# Minibinder variants against a DUF1508 domain-containing protein

The target was a DUF1508 domain-containing protein from Flavobacteriaceae.

Target sequence: MITITKDKDNTHIFSLQSDTGQSLLKSVPYTTKESMHKTLTDLKVLVTLSAAFERKTNYHGKFFFILKDKEGKIIGNSMFYTSEAGMENGIKNLKKIVDLLPDTGLVDL

Starting minibinder: SLASLFENQIEKFNPENQAMLKELAAKLQAATTEEALDDILEDYLEKGAPETEELAENLFMTRYAQVENEKFAASQ

Folding the sequences together gives this model.
Amino acid sequence: MITITKDKDNTHIFSLQSDTGQSLLKSVPYTTKESMHKTLTDLKVLVTLSAAFERKTNYHGKFFFILKDKEGKIIGNSMFYTSEAGMENGIKNLKKIVDLLPDTGLVDL
Amino acid sequence: SLASLFENQIEKFNPENQAMLKELAAKLQAATTEEALDDILEDYLEKGAPETEELAENLFMTRYAQVENEKFAASQ
Repeated sequence: MITITKDKDNTHIFSLQSDTGQSLLKSVPYTTKESMHKTLTDLKVLVTLSAAFERKTNYHGKFFFILKDKEGKIIGNSMFYTSEAGMENGIKNLKKIVDLLPDTGLVDL
Repeated sequence: SLASLFENQIEKFNPENQAMLKELAAKLQAATTEEALDDILEDYLEKGAPETEELAENLFMTRYAQVENEKFAASQ
């Protein structure tokens, strides 16, 4: 459901996966655990905001979305999808997974 | 670096693919505009092994977000 990765430069990335292991969101790299945790705390609210999602199409006709905070800063991105319907289902699944995240458990990550 | 963030994923491929992915990561890391990032990924997707395309796309998207957020920070 949630995976946290730390590279050897002490950089933190969180990733959210569906119950089947499909990647739903990969965060930008964070230089501190505290900044990553603030984003995780805000996530439940952010995914409810239509303006937080930016839908994009690349030059090969693939689709992806960007999740932004309230200021417009990018906090993470989806995988590429082969169809718009697939991308929209990915957004739907992301909202479900975020809704299921424990409020208090995020502090311990 | 971009390559270090994906090191564990890159290492799963054969040496030729690893070299191509590391070159891609270096090119993406040096780019500072969306147009440059798009051109770099397009070139990679035309010549790289199909099995590496998902990782190449992830490298692109991670760098894209960094570039856009650097512009955002500069505008504060």

All structures and binding effects described here were computed, and none was measured.

## Around the target's Asp9 and Tyr59

The first mutant carried p.Ser4Asn in binder helix 1, where the serine hydrogen-bonded to the target's Asp7 and Asp9. Set against the reference (the best design so far, here the start), it was predicted to be an equivalent binder. Asn4 kept only the bond to Asp9, suggesting that the other mattered little. The edit was dropped, as was any that merely tied.

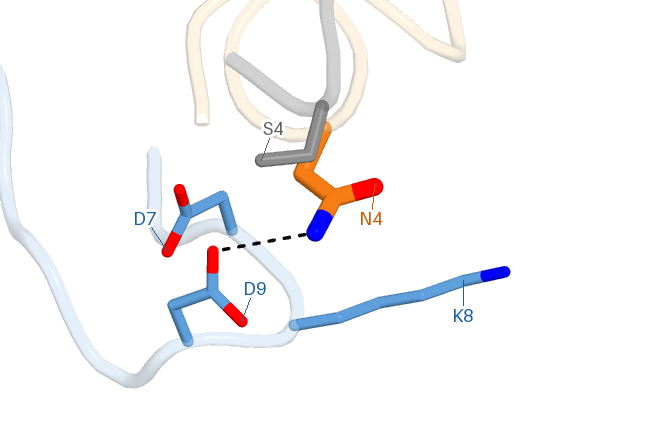
The p.Ser4Asn site, with the old side chain in gray, the new one in orange and the target's Asp7, Lys8 and Asp9 in blue. Throughout, dashed lines are the polar contacts of just the one model drawn; the description keeps to bonds found in a majority of the models.

In helix 3, p.Glu35Arg replaced a glutamate that had no lasting contact with the target. The mutant was predicted to be a far better binder and became the reference. Arg35 lay against the target's Tyr59. The binder's Glu34 also reached that tyrosine, while its Asp38 bonded to the Tyr59 backbone and touched the target's Asn58. Reversing one charge in this acidic stretch may have helped the helix settle against the target loop.

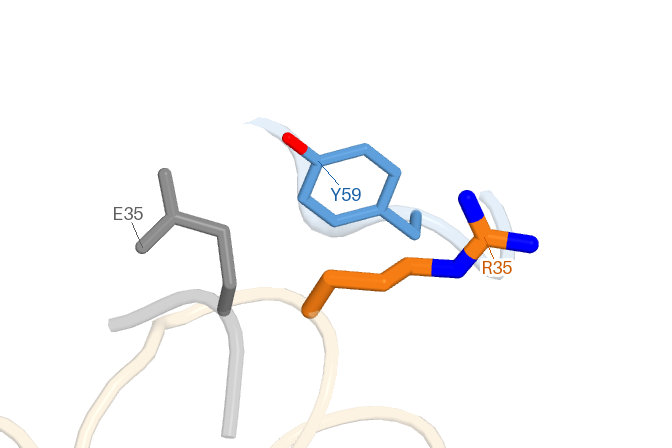
The p.Glu35Arg site beside the target's Tyr59.

## Along binder helices 4 and 1

The edit p.Glu68Lys reversed a charge in helix 4, where the glutamate rested against the target's Ile74. Predicted binding worsened, and Glu68 stayed. Lys68 still touched Ile74 but sat near the target's Lys56, so repulsion between like charges was a plausible cause. The binder's Glu34 also lost its contact with the target's Tyr59.

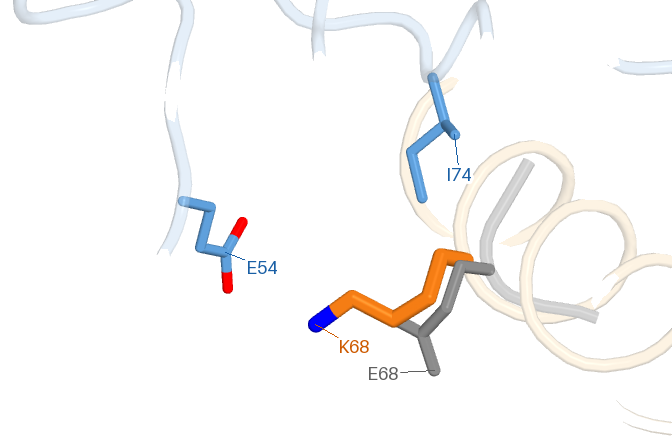
The p.Glu68Lys site with the target's Glu54 and Ile74.

One turn along, p.Phe72Trp enlarged a ring that lay on the target's loop of Glu71, Gly72 and Lys73. Computed affinity stood above that of the reference, and the edit was carried forward. Trp72 kept those contacts and added a hydrogen bond to the Glu71 backbone. Tryptophan offers a broader face than phenylalanine and a ring NH, and both probably suited this loop.

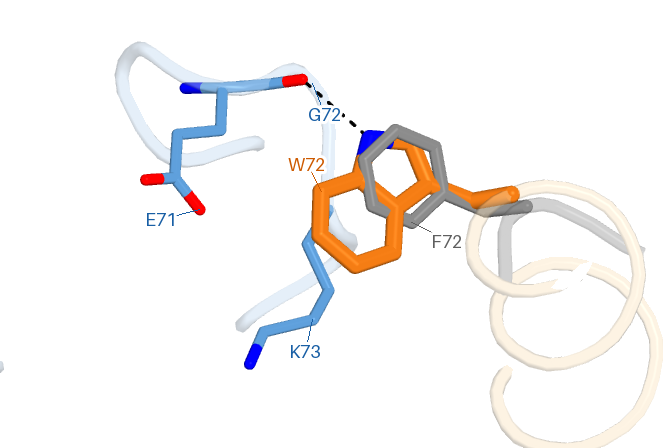
The p.Phe72Trp site with the target's Glu71, Gly72 and Lys73.

In helix 1, p.Glu11Leu replaced a glutamate that formed a salt bridge with the target's Lys8. This mutant was modelled as equivalent to the reference. Leu11 found no regular partner, so the bridge seemed dispensable, as ion pairs exposed to water often are.

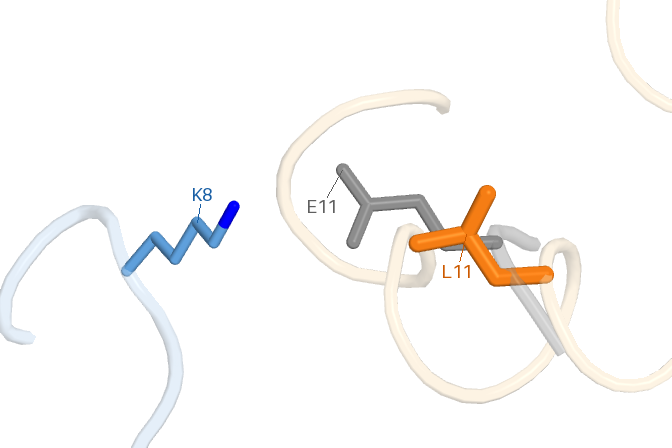
The p.Glu11Leu site with the target's Lys8.

The edit p.Met61Phe changed a helix 4 residue that sat against the target's Phe64, Asn77 and Phe80. The prediction was a better binder, which became the reference. Phe61 touched the same residues, and a rigid ring probably fitted the aromatic patch better than flexible methionine did. Helix 1 contacts also shifted: Phe6 and Asn8 gained the target's Ile13 and Asp7, while Ser4 and Leu5 lost its Asp9 and Pro29.

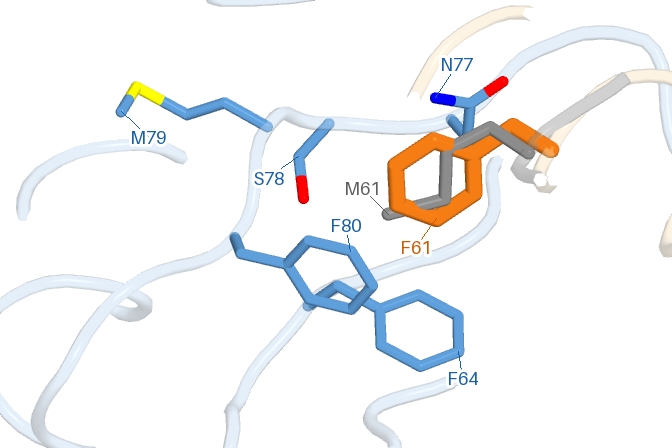
The p.Met61Phe site with the target's Phe64, Asn77, Ser78, Met79 and Phe80.

Also in helix 4, p.Asn69Tyr replaced an asparagine that touched the target's Lys73 and Ile74 and hydrogen-bonded to the Ile74 backbone. Modelled binding worsened sharply, and the edit was discarded. Tyr69 reached only Lys73, and the helix 1 contacts just gained were lost. The short amide apparently met the target backbone at a distance and angle that a bulky ring could not match.

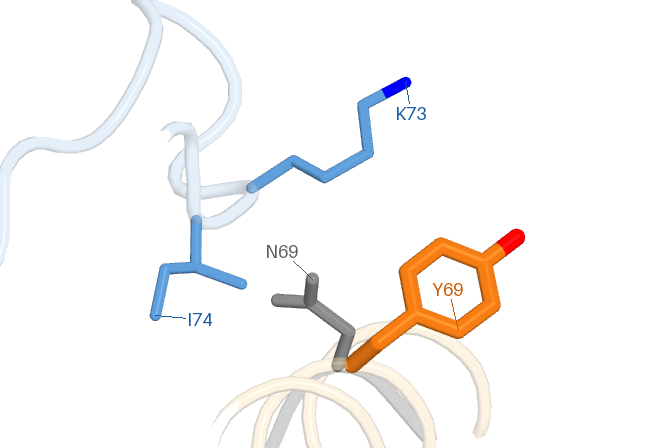
The p.Asn69Tyr site with the target's Lys73 and Ile74.

The edit p.Glu7Lys altered a helix 1 residue with a salt bridge to the target's Lys8 and a backbone hydrogen bond to its Asp7. Predicted affinity stood level with that of the reference. Lys7 made no persistent contact, again suggesting that charge pairing with the target's Lys8 contributed little.

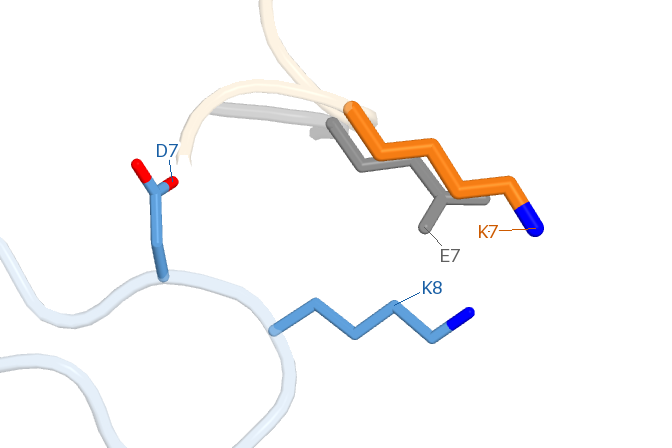
The p.Glu7Lys site with the target's Asp7 and Lys8.

With p.Phe61Tyr, a hydroxyl was added to the ring facing the target's Phe64, Asn77 and Phe80. Set against the reference, the mutant was predicted to be a weaker binder, so Phe61 remained. Tyr61 preserved those contacts and even hydrogen-bonded to the backbone of the target's Ser78 and Phe80. The new bonds may not have repaid the cost of stripping water from the hydroxyl.

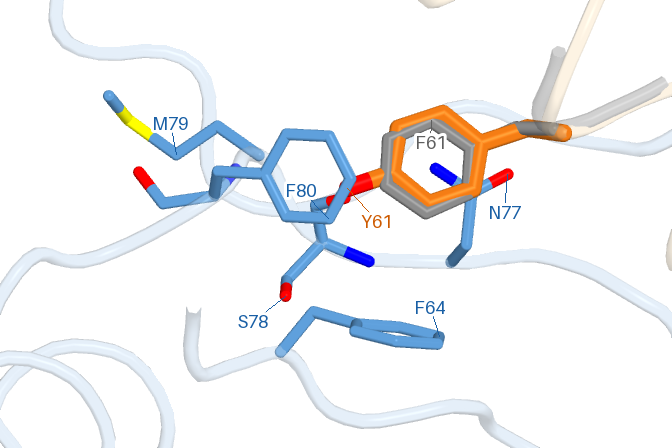
The p.Phe61Tyr site with the target's Phe64, Asn77, Ser78, Met79 and Phe80.

## The target's Asp7 region and aromatic patch

In helix 1, p.Asn8Gly removed the side chain of a residue that touched the target's Asp7 and made a backbone hydrogen bond to it. The mutant was computed to be on par with the reference. Gly8 retained the backbone bond, which needs no side chain, and this probably explained the tolerance.

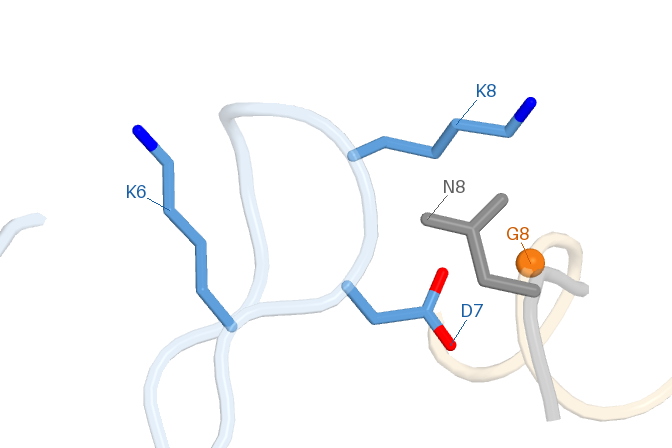
The p.Asn8Gly site with the target's Lys6, Asp7 and Lys8.

The edit p.Ser4Tyr put a large ring where the serine now only grazed the target's Asp7 and Lys8. Predicted binding held. Tyr4 leaned on the target's Lys8 and Asp9 and hydrogen-bonded to the latter, but extra contact with this polar surface seemed to bring no net benefit.

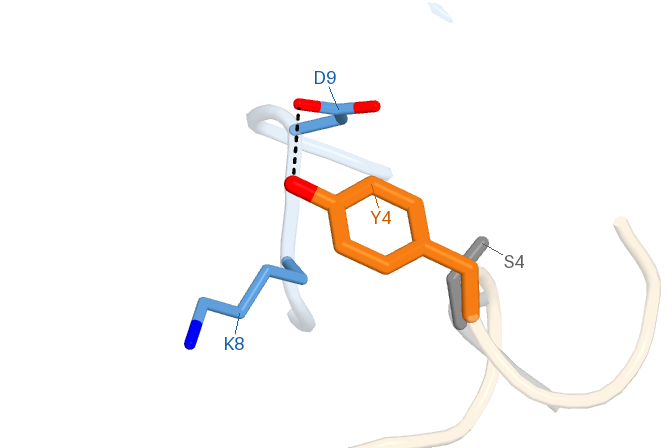
The p.Ser4Tyr site with the target's Lys8 and Asp9.

Next door, p.Leu5Ser shortened a side chain in faint contact with the target's Asp7, Thr11 and Pro29. Expected affinity stayed level with that of the reference. Ser5 still brushed Asp7 and Thr11, and the leucine had presumably been too loosely engaged to be missed.

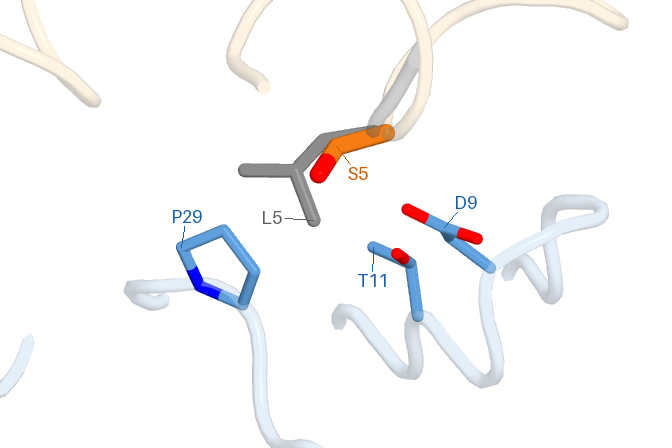
The p.Leu5Ser site with the target's Asp9, Thr11 and Pro29.

In helix 4, p.Phe61Asn put a small polar amide in place of the ring that met the target's Phe64, Asn77 and Phe80. This mutant was predicted to be a far weaker binder than the reference and was dropped. Asn61 touched Asn77 and made a backbone hydrogen bond to it, but lost both phenylalanines. Together with the methionine and tyrosine results, this suggested that the patch rewarded nonpolar aromatic surface over hydrogen bonds.

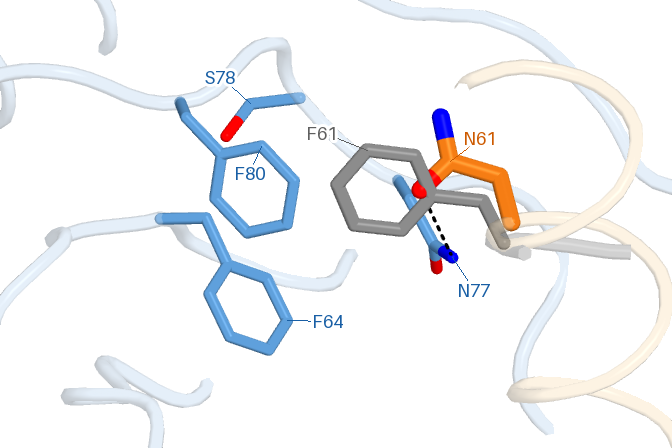
The p.Phe61Asn site with the target's Phe64, Asn77, Ser78 and Phe80.

The edit p.Asn8Ser changed the helix 1 asparagine that lay against the target's Asp7 and shared a backbone bond with it. The prediction put the mutant on par with the reference. Ser8 kept that bond and added another to Asp7. As with glycine, side-chain identity seemed to matter little here.

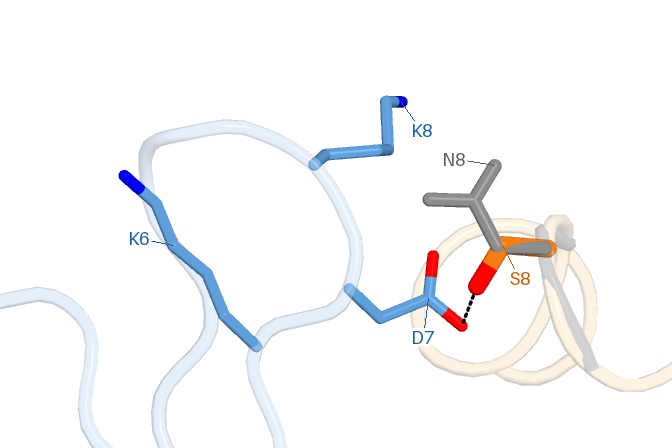
The p.Asn8Ser site with the target's Lys6, Asp7 and Lys8.

## The target's Lys26 and its Tyr59 loop

In binder helix 4, p.Asn58Asp placed a negative charge on a residue touching the target's Lys26. Computed binding held steady. Asp58 kept the contact and formed a salt bridge with the lysine, an attraction perhaps offset by the cost of partly dehydrating both charges.

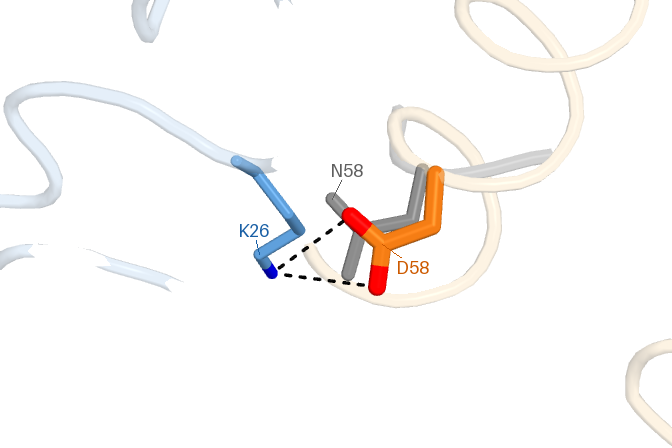
The p.Asn58Asp site with the target's Lys26.

In helix 3, p.Arg35Lys exchanged the arginine lying on the target's Tyr59 for another positive residue. Predicted affinity stood level with that of the reference, which kept Arg35. Lys35 had no stable target contact, so the large earlier gain probably owed more to replacing a negative charge with a positive one than to arginine's own contact with Tyr59.

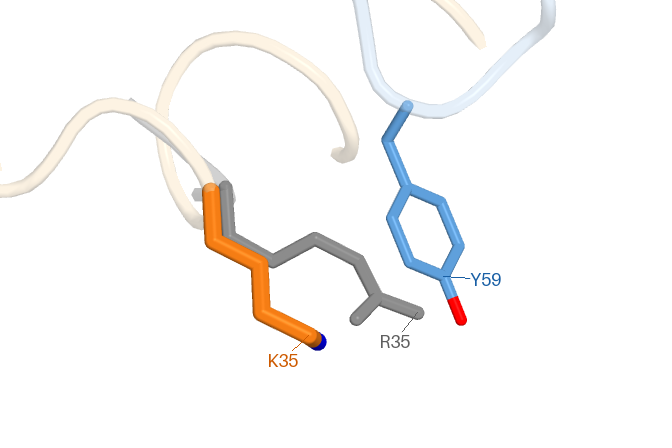
The p.Arg35Lys site with the target's Tyr59.

The neighboring edit p.Glu34Trp replaced a glutamate that paired with the target's Lys56 and touched its Tyr59. Against the reference, the mutant was modelled as an equivalent binder. Trp34 spread over the target's Lys56, Asn58, Tyr59 and Phe64, but the salt bridge was gone, as was one between the binder's Glu42 and the target's Lys62. Gains and losses may have cancelled.

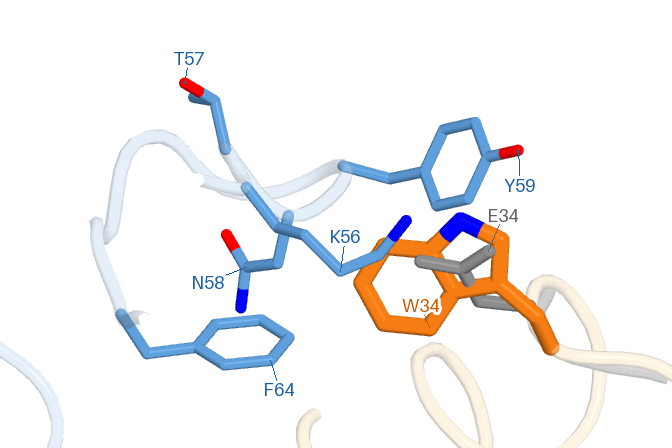
The p.Glu34Trp site with the target's Lys56, Thr57, Asn58, Tyr59 and Phe64.

In helix 1, p.Gln9Lys replaced a glutamine that made backbone and side-chain hydrogen bonds with the target's Asp7. The mutant was expected to bind on par with the reference. Lys9 lost those bonds and lay near the target's positively charged Lys26. These changes looked unfavorable, so the contacts did not explain the tie.

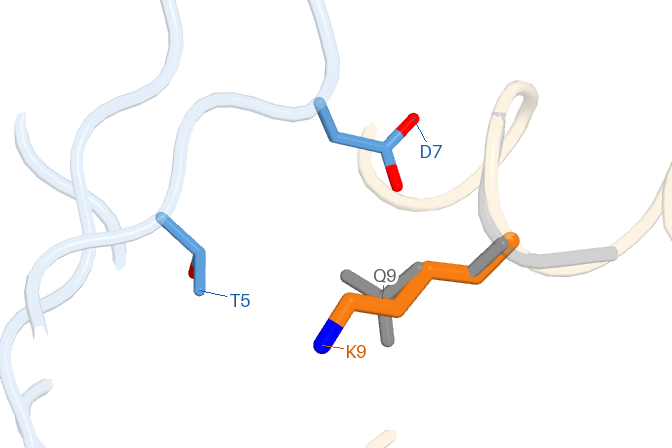
The p.Gln9Lys site with the target's Thr5 and Asp7.

The edit p.Asp38Gln lengthened and neutralized a helix 3 residue that touched the target's Asn58 and Tyr59 and bonded to the Tyr59 backbone. Predicted binding worsened, and Asp38 was retained. Gln38 made the same contacts, but the binder's Glu34 lost the target's Tyr59, and the binder's Tyr64 lost the target's Phe64. The longer side chain may have disturbed the surrounding fit, although the missing charge could also have mattered.

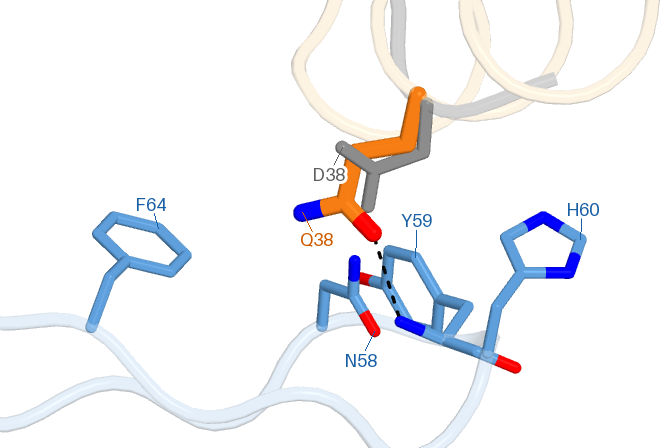
The p.Asp38Gln site with the target's Asn58, Tyr59, His60 and Phe64.

## The interface as a whole

The best design of the series combined p.Glu35Arg, p.Met61Phe and p.Phe72Trp. It was predicted to bind far better than the start, and its interface was modelled with confidence.

Final minibinder: SLASLFENQIEKFNPENQAMLKELAAKLQAATTERALDDILEDYLEKGAPETEELAENLFFTRYAQVENEKWAASQ

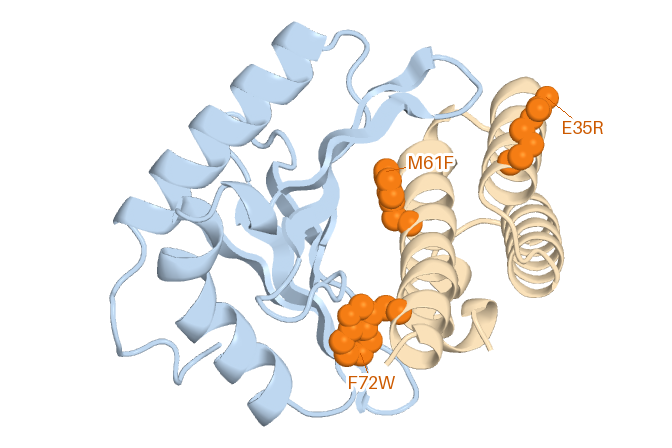
The final complex, with the target in pale blue, the binder in pale orange and the side chains that differ from the start as orange spheres.

The predictions favored an interface carried by binder helices 3 and 4. In helix 4, they preferred a nonpolar aromatic ring at position 61 against the target's Phe64 and Phe80, asparagine at 69 to bond with the target's Ile74 backbone, and tryptophan at 72 on the target's Glu71 loop. In helix 3, they favored arginine or lysine over glutamate at 35, and a short aspartate at 38 beside the target's Tyr59. Binder positions 34 and 58, and every helix 1 position tested, accepted the edits tried without clear gain or loss.

The choices to avoid, by these predictions, were a polar group at binder position 61, a bulky ring at 69, a positive charge at 68 near the target's Lys56, an acid at 35 and a longer, neutral side chain at 38. An added hydrogen bond or salt bridge was not by itself a sign of better predicted binding.